A nanobody against a LytTR-type domain, mutant by mutant

The starting design was a nanobody that sat against the C-terminal portion of its target, an HTH LytTR-type domain-containing protein from Flavobacteriaceae, touching it with all three CDR loops and a little of the framework.

The target sequence: MTISGKNKSETLKIFESDFVFAKAQQNYVDVYYKTEIGIEQKTFRNTLSNIMKQLPKAWQVHRSYLVNLDYLTSLEGNARKRFMRISETEETIPISQVYYEALHKRLSN

The starting nanobody: QVQLQESGGGLVQAGGSLRLSCTTSGLGDGILQVSWFRQAPGEEREFVGAINLVRGTTDYADSVKGRFTISRDNAKNTFYLQMNSLKTEDTAVYYCAASHSVNVRRVEEFNYWGQGTQVTVSS

Predicted complex (target, then binder):
Amino acid sequence: MTISGKNKSETLKIFESDFVFAKAQQNYVDVYYKTEIGIEQKTFRNTLSNIMKQLPKAWQVHRSYLVNLDYLTSLEGNARKRFMRISETEETIPISQVYYEALHKRLSN
Amino acid sequence: QVQLQESGGGLVQAGGSLRLSCTTSGLGDGILQVSWFRQAPGEEREFVGAINLVRGTTDYADSVKGRFTISRDNAKNTFYLQMNSLKTEDTAVYYCAASHSVNVRRVEEFNYWGQGTQVTVSS
């Protein structure tokens, strides 16, 4: 699959299974993906919504985070502060209450 | 709250088959894996098999691989352990358990347990 920013020179070609997670900051999205040497990151000038449309395995879990649920290793926290851990990184990913119900339904099926 | 209840245990002759059920509630409270364990008298609980609720994949201990199969019926909130080609060594109390983590096999990784159901395999 190919991921592009608003700038046509900003492209990334990866397998769908190599996408790990994405994090929005201001007008940019950092996309984290697997390579043969580990986890790498590429930054795109784009919105999280537009990046998500290009990522078939992306699940939104927070207004600023997309995750490939194939990498999910644990769900932690309580009703006031929920987060997940994923393989390949030590970063914890927050889960906002708005997105938790949809995630809960996905995991219950 | 997460609740689990095993059923379907009993007496069966070696070479026979038996299907255990684990009826569940509350799994949507962050449960990612359901697993079967067993405990023979005087032994520690040992991992039998698991189903990953995110990916739908299964994992089995070497001692049961090819003989036991885990499946799920979402409409009934029930997980099954189909046990074929049973051996006297399979005699144990069987437990289903649930974890907030995937790819785990150790007893301490599981937060919720059923009460167990006895399986006895006679020669």
């Amino acid at each position: 699959m190919t991921i592009s920013g608003k700038n046509k020179s900003e492209t990334l070609k990866i397998f769908e299974s190599d996408f790990v997670f994405a994090k929005a900051q201001q007008n940019y999205v950092d996309v984290y993906y697997k390579t043969e040497i580990g986890i790498e990151q590429k930054t795109f000038r784009n919105t999280l919504s537009n990046i998500m449309k290009q990522l078939p395995k992306a699940w939104q879990v927070h207004r600023s985070y997309l995750v490939n649920l194939d990498y999910l290793t644990s769900l932690e926290g309580n009703a006031r502060k929920r987060f997940m851990r994923i393989s390949e990184t030590e970063e914890t990913i927050p889960i906002s209450q708005v997105y938790y119900e949809a995630l809960h339904k996905r995991l219950s099926n | 709250q997460v609740q689990l209840q095993e059923s379907g245990g009993g007496l069966v002759q070696a070479g026979g088959s038996l299907r255990l059920s684990c009826t569940t509630s509350g799994l949507g409270d962050g449960i990612l894996q359901v697993s079967w364990f067993r405990q023979a008298p005087g032994e520690e609980r040992e991992f039998v098999g698991a189903i990953n609720l995110v990916r739908g994949t299964t994992d089995y201990a070497d001692s049961v691989k090819g003989r036991f199969t885990i499946s799920r019926d979402n409409a009934k909130n029930t997980f099954y352990l189909q046990m074929n080609s049973l051996k006297t060594e399979d005699t144990a109390v069987y437990y289903c358990a649930a974890s907030h983590s995937v790819n785990v096999r150790r007893v301490e990784e599981f937060n919720y347990w059923g009460q167990g159901t006895q399986v006895t395999v006679s020669s």

Residues are numbered sequentially along each chain, with no antibody numbering scheme. All structures and effects here came from computer prediction, and none was confirmed by experiment.

In CDR3, the nanobody's H100 and V102 formed backbone-to-backbone hydrogen bonds with L75 and T73 on a target strand, and V102 also rested against T73. In CDR1, L32 lay among the target's L72, S74, L75 and L107, while the backbone of G28 hydrogen-bonded to the target's H104. In CDR2, V54 leaned on the target's L69 and L107 and bonded through its backbone to R106. The framework residues R72 and N74 reached the backbone of the target's S108 and N109. Each mutant was made from the best design so far, the incumbent, and compared with it.

The first mutant, S101V+V102R in CDR3, was predicted to be damaging. S101 had only grazed the target's T73 and S74, whereas V102 had paired with the strand at T73. The mutant could not be placed with confidence, so its contacts were unknown. A long, charged arginine might be a poor substitute for a strand-favoring valine, but either mutation could have been responsible.

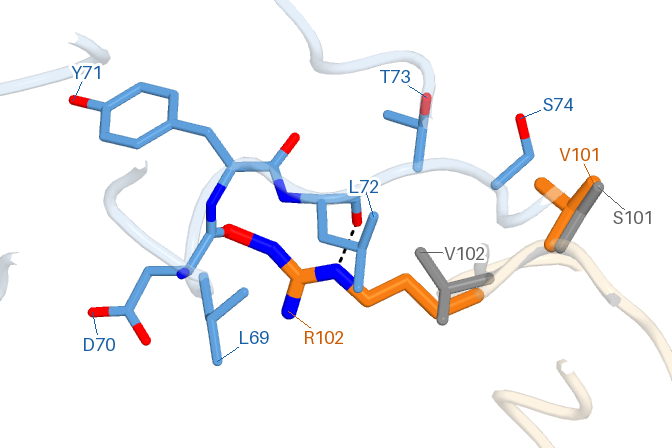
S101V+V102R near the target's L72, T73 and S74, with old side chains in gray, new ones in orange and target residues in blue. Dashes in these pictures mark polar contacts in a single prediction; the text counts only contacts that most of the models share.

With L32M in CDR1, predicted binding was weaker. The leucine had nestled against the target's L72, S74, L75 and L107, and the methionine version found no reliable position on the target. Methionine is also hydrophobic, but it is unbranched and more flexible, which suggested that this patch cared about shape as well as greasiness.

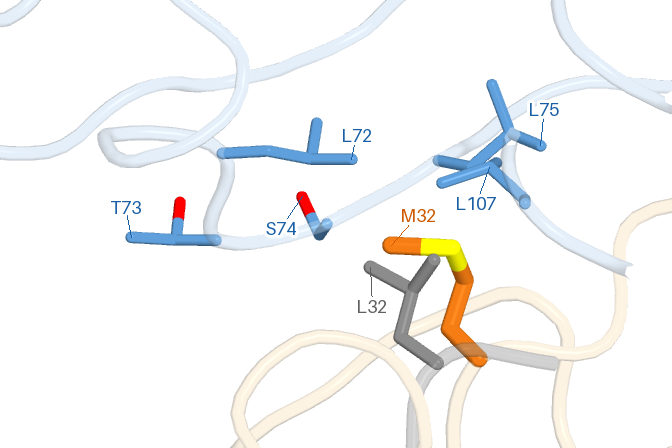
L32M beside the target's L72, S74, L75 and L107.

R55Q, in CDR2, was predicted to be tolerated, with essentially no change. The arginine had made only marginal contact with the target's D70, and the glutamine hydrogen-bonded to that residue's backbone. A new bond thus brought no evident benefit, and the starting design remained the incumbent.

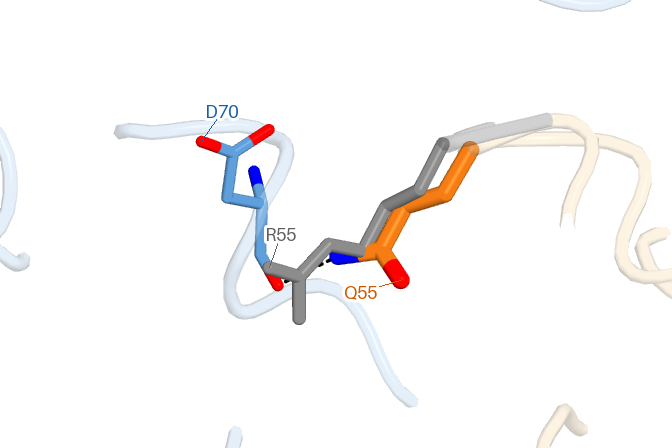
R55Q next to the target's D70.

L32I was expected to enhance affinity. Isoleucine met the same target residues as leucine had: L72, S74, L75 and L107. Elsewhere, the nanobody's V54 gained contact with the target's L72, while framework R72 lost its hydrogen bond to the backbone of the target's S108. Moving the side-chain branch closer to the backbone may have let the hydrophobic surfaces settle together more snugly. This mutant became the incumbent, and I32 was carried forward.

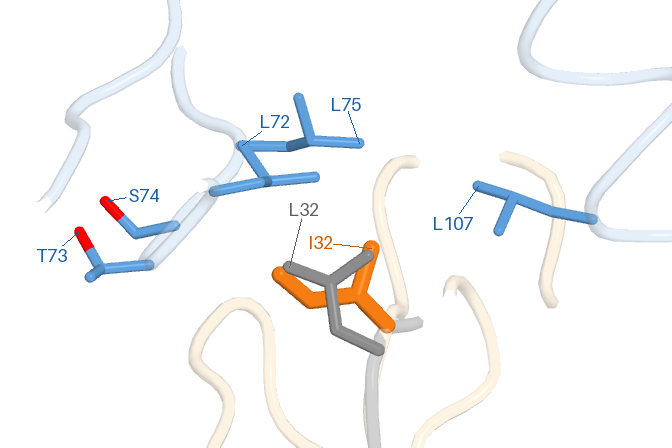
L32I with the target's L72, S74, L75 and L107.

I32W+H100M, spanning CDR1 and CDR3, was predicted to be severely damaging. I32 had occupied the target's leucine-rich patch, and H100 had paired with the backbone of the target's L75. No dependable pose emerged for the mutant. Tryptophan was plausibly too bulky for a site where even methionine had fared badly, although its effect could not be separated from the loss of the histidine.

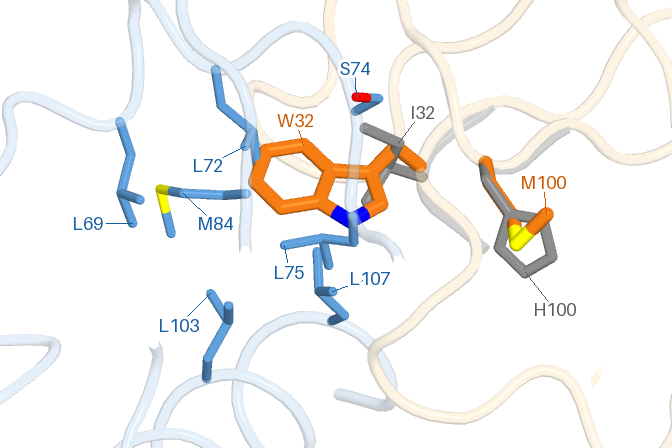
I32W+H100M laid onto the earlier design's pose, near the target's L72, S74, L75 and L107.

For R55Y+S101R, predicted binding was much weaker. In the incumbent, R55 now lay against the target's D70 and formed a salt bridge with it, while S101 still skimmed the target's T73 and S74. The mutant's placement was too uncertain to interpret. Tyrosine could not keep the charge pairing, and arginine put a large side chain between the strand-pairing residues of CDR3. Either might have hurt.

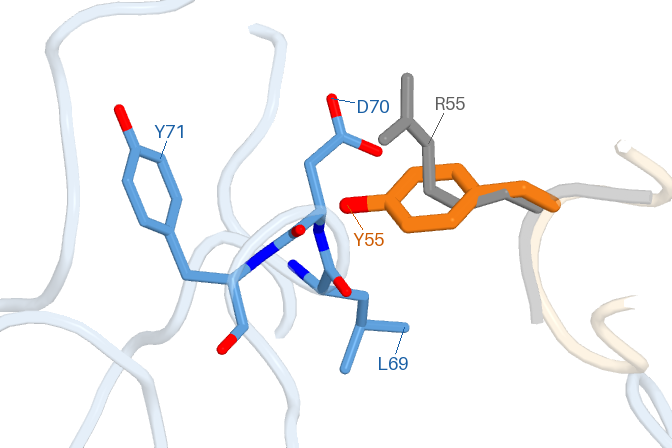
R55Y laid onto the earlier design's pose, beside the target's L69, D70 and Y71.

G30W, in CDR1, was expected to reduce affinity sharply. The glycine's backbone had hydrogen-bonded to the target's Y100, and with tryptophan the complex could no longer be modelled convincingly. Glycine allows close approach and backbone angles that other residues find costly, so the loop may have needed either the room or the flexibility.

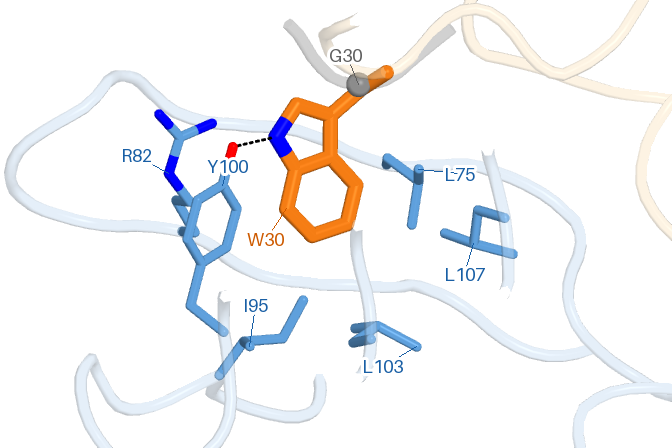
G30W among the target's L75, R82, Y100 and L103.

V102S in CDR3 was predicted to be highly damaging. Valine had both paired with the backbone of the target's T73 and pressed its side chain against that residue, and the serine mutant had no trustworthy pose. Serine could in principle make the same backbone bond. The likely losses were therefore valine's nonpolar surface and its preference for an extended conformation.

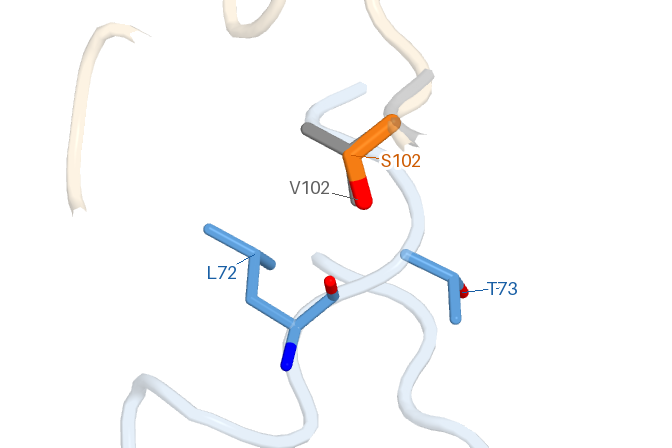
V102S laid onto the earlier design's pose, by the target's L72 and T73.

The CDR1 mutation G28R was predicted to be advantageous. In the incumbent, the backbone of G28 hydrogen-bonded to the target's Y100, its partner having shifted from H104 since the start. Arginine kept that bond and also laid its side chain against the target's H104. Its long aliphatic stem and flat guanidinium group both suit contact with a ring, and the added surface probably accounted for the gain. The incumbent now carried G28R+L32I.

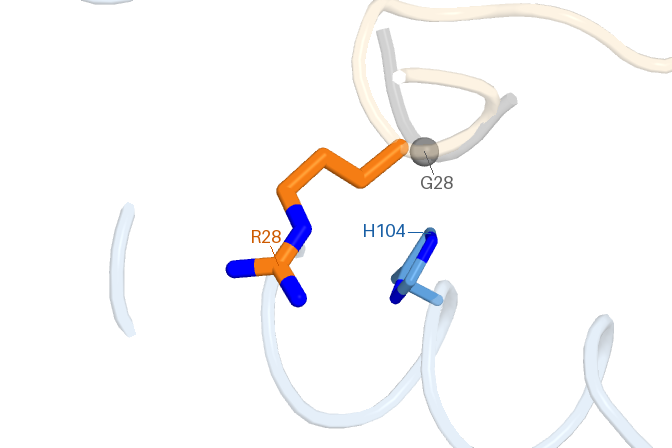
G28R alongside the target's H104.

L53A, in CDR2, made predicted binding far weaker. The leucine had only brushed the target's L107, yet the alanine mutant could not be docked with any certainty. So slight a contact did not explain the loss. Perhaps L53 supported the shape of its loop and the placement of its neighbor V54.

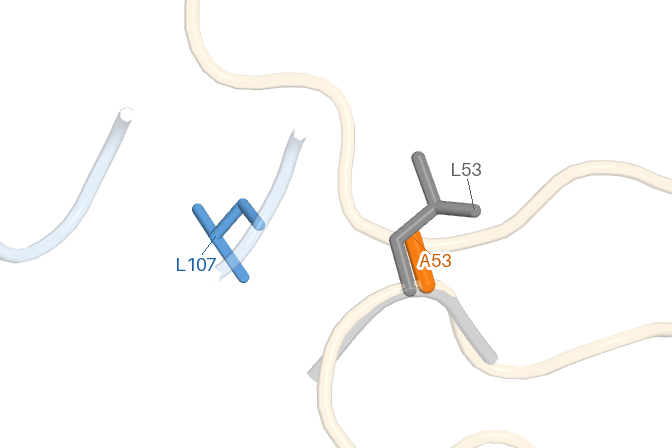
L53A near the target's L107.

S101L was expected to reduce affinity greatly. The CDR3 serine had been in only glancing contact with the target's T73 and S74, and leucine left the binding mode unresolved. Here the position was changed alone, showing that it mattered more than its contacts implied. Serine may have helped hold the loop in the shape needed for its neighbors to pair with the target strand.

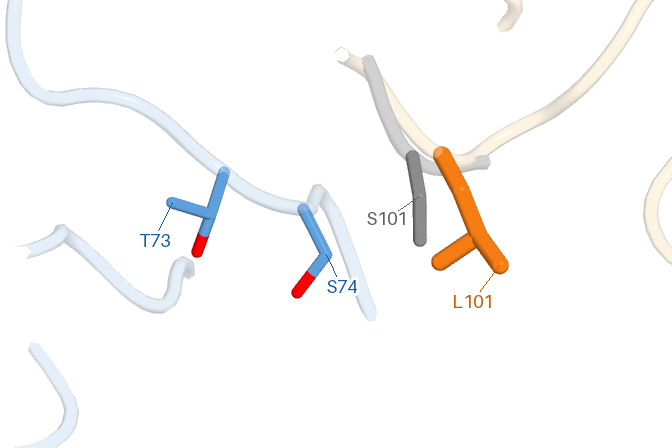
S101L beside the target's T73 and S74.

D29E in CDR1 left predicted binding about the same. Aspartate had sat at the fringe of the target's R82 and Y100, and the longer glutamate reached R82 to form a salt bridge. Such a pair can be worth little where it competes with water, which may have been the case here. The mutation was not adopted at this point.

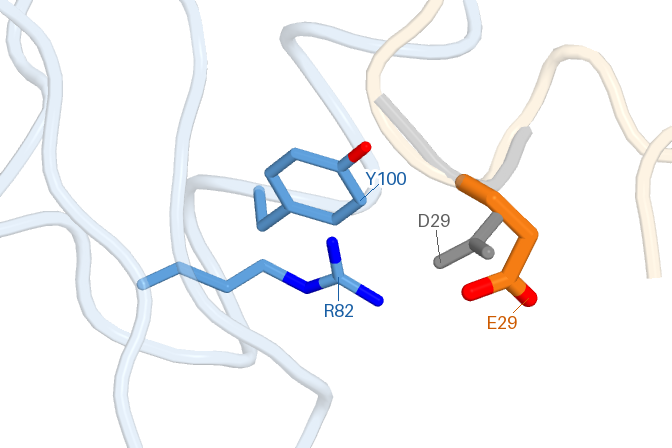
D29E with the target's R82 and Y100.

L53N+S101A, in CDR2 and CDR3, was predicted to be very damaging. The original residues had touched the target only lightly, L53 at L107 and S101 at T73 and S74, and the mutant yielded no credible arrangement. Both positions had already proved sensitive on their own. Because leucine was replaced at the same time, this result could not show whether a residue as small as alanine was acceptable in place of the serine.

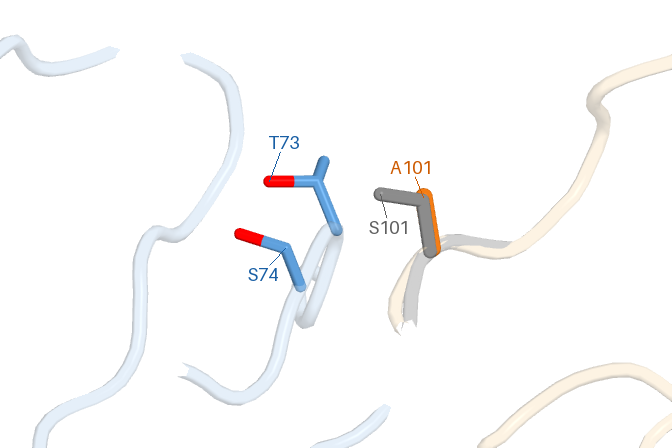
S101A laid onto the earlier design's pose, next to the target's T73 and S74.

D29Q was predicted to be tolerated, neither helping nor hurting appreciably. Like the aspartate, glutamine stayed at the margin of the target's R82 and Y100. Removing the negative charge thus mattered as little as forming the salt bridge had, suggesting that the interface did not depend on charge at this position. The incumbent kept D29.

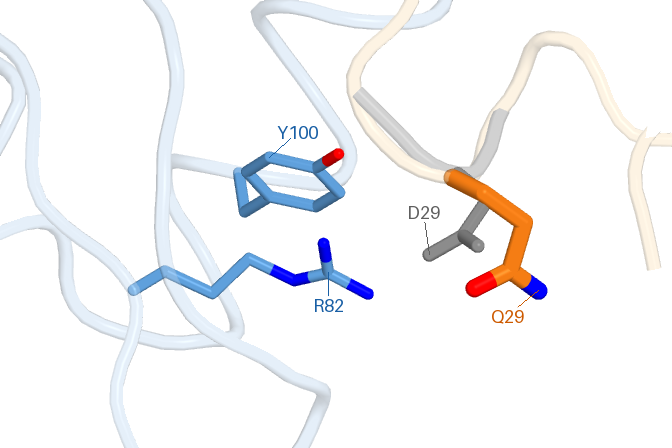
D29Q close to the target's R82 and Y100.

G30W came up again, now on the incumbent containing R28, and was expected to reduce affinity. This time a pose could be read. In place of glycine's backbone bond to the target's Y100, tryptophan lay against the target's L75 and R82. Meanwhile the nanobody's R28 lost contact with the target's H104, I32 with L75, and V54 with L72. The ring apparently gained its own contacts by displacing others, consistent with the earlier suspicion that there was little room here.

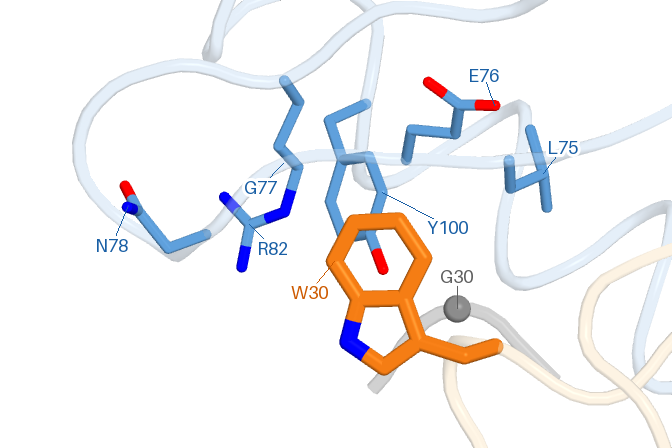
G30W by the target's L75, R82 and Y100.

With D29Y+V102T, in CDR1 and CDR3, predicted binding was far weaker. D29 had been peripheral to the target's R82 and Y100, while V102 had been bonded to and lodged against the target's T73. The mutant's position could not be established. Threonine keeps valine's shape but trades a methyl for a hydroxyl, so the result would fit a need for a nonpolar residue there. However, the bulky tyrosine was never tested alone and might equally have been at fault.

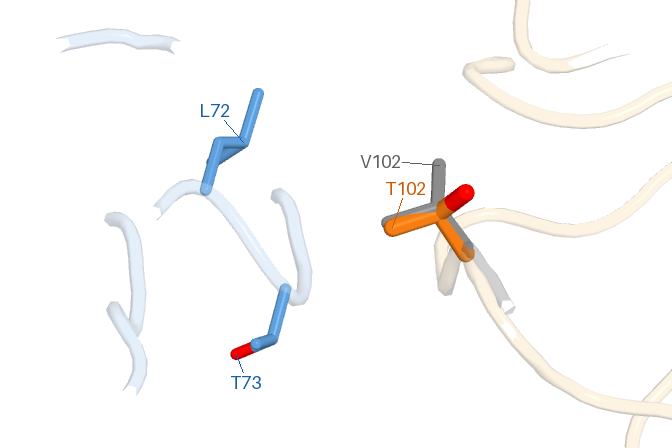
V102T near the target's L72 and T73.

L27M+D29E, both in CDR1, was predicted to be advantageous. Methionine, like leucine, only grazed the target's H104, and glutamate stayed at the edge of the target's R82 and Y100, without its earlier salt bridge. Farther away, the nanobody's H100 gained a side-chain hydrogen bond to the backbone of the target's L75, while R55 lost its contact and salt bridge with the target's D70. The mutated residues' own contacts did not explain the improvement. Since D29E alone had been neutral, L27M probably contributed, either by itself or together with the glutamate. Both mutations were kept.

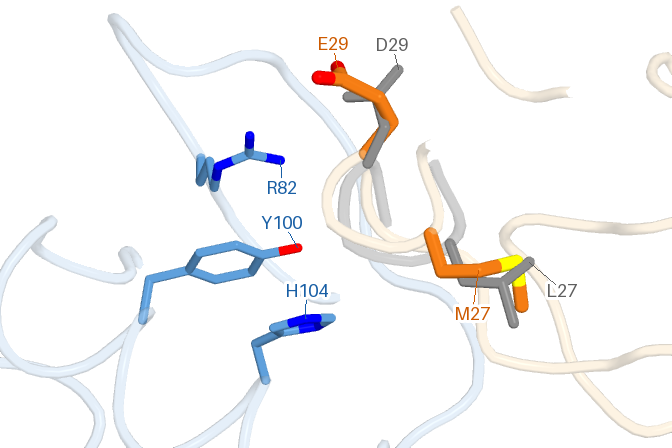
L27M+D29E with the target's R82, Y100 and H104.

S101D in CDR3 was expected to reduce affinity severely. Serine's slight contact with the target's T73 and S74 gave way to a complex that could not be confidently modelled. Both a hydrophobic and an acidic replacement had now fared badly on their own, which pointed toward a need for serine's small size or its hydroxyl, though the contacts could not settle the matter.

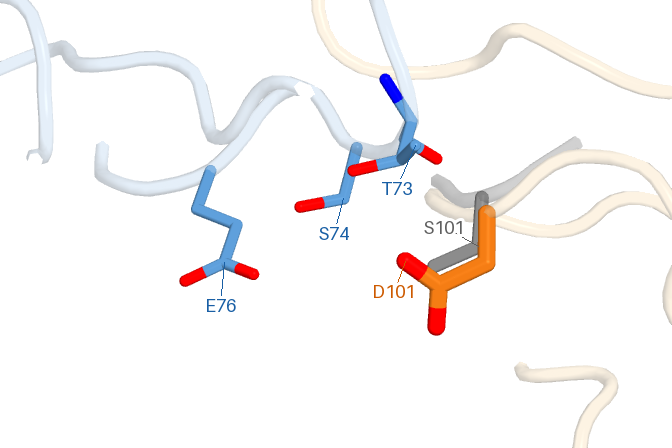
S101D laid onto the earlier design's pose, near the target's T73, S74 and E76.

The best design overall was therefore L27M+G28R+D29E+L32I, with every retained mutation in CDR1. Its predicted binding was much stronger than that of the starting design, and its modelled interface was moderately confident.

Its sequence: QVQLQESGGGLVQAGGSLRLSCTTSGMREGIIQVSWFRQAPGEEREFVGAINLVRGTTDYADSVKGRFTISRDNAKNTFYLQMNSLKTEDTAVYYCAASHSVNVRRVEEFNYWGQGTQVTVSS

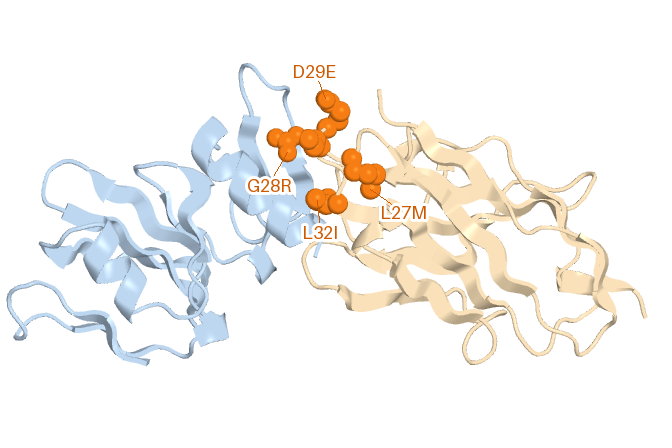
The whole final complex, with the target in pale blue, the nanobody in pale orange and the side chains that differ from the start as orange spheres.

For this target, the predictions favor a binder that pairs with the strand at T73 and L75 and covers the neighboring leucines. In the nanobody, H100 and V102 supplied the pairing, with a nonpolar, branched valine preferred over serine at 102 and serine retained between them. Position 32 did best with a compact, branched isoleucine against the target's L72, S74 and L75, while V54 covered the target's L69, L72 and L107 and bonded to R106. Along the target's helix, the predictions favor a long arginine at nanobody position 28 against H104 and a glycine at 30, with both backbones bonding to the target's Y100. Framework R72 and N74 completed the interface at the backbone of the target's L107 and S108.

The predictions argue against bulk at nanobody position 30, methionine or probably a large ring at 32, and replacing S101 or L53, however lightly those two seemed to touch the target. Extra polar bonds from positions 29 and 55 to the target's R82 and D70 brought no computed gain on their own, so the predictions favor preserving strand pairing and close nonpolar fit over adding bonds at the rim.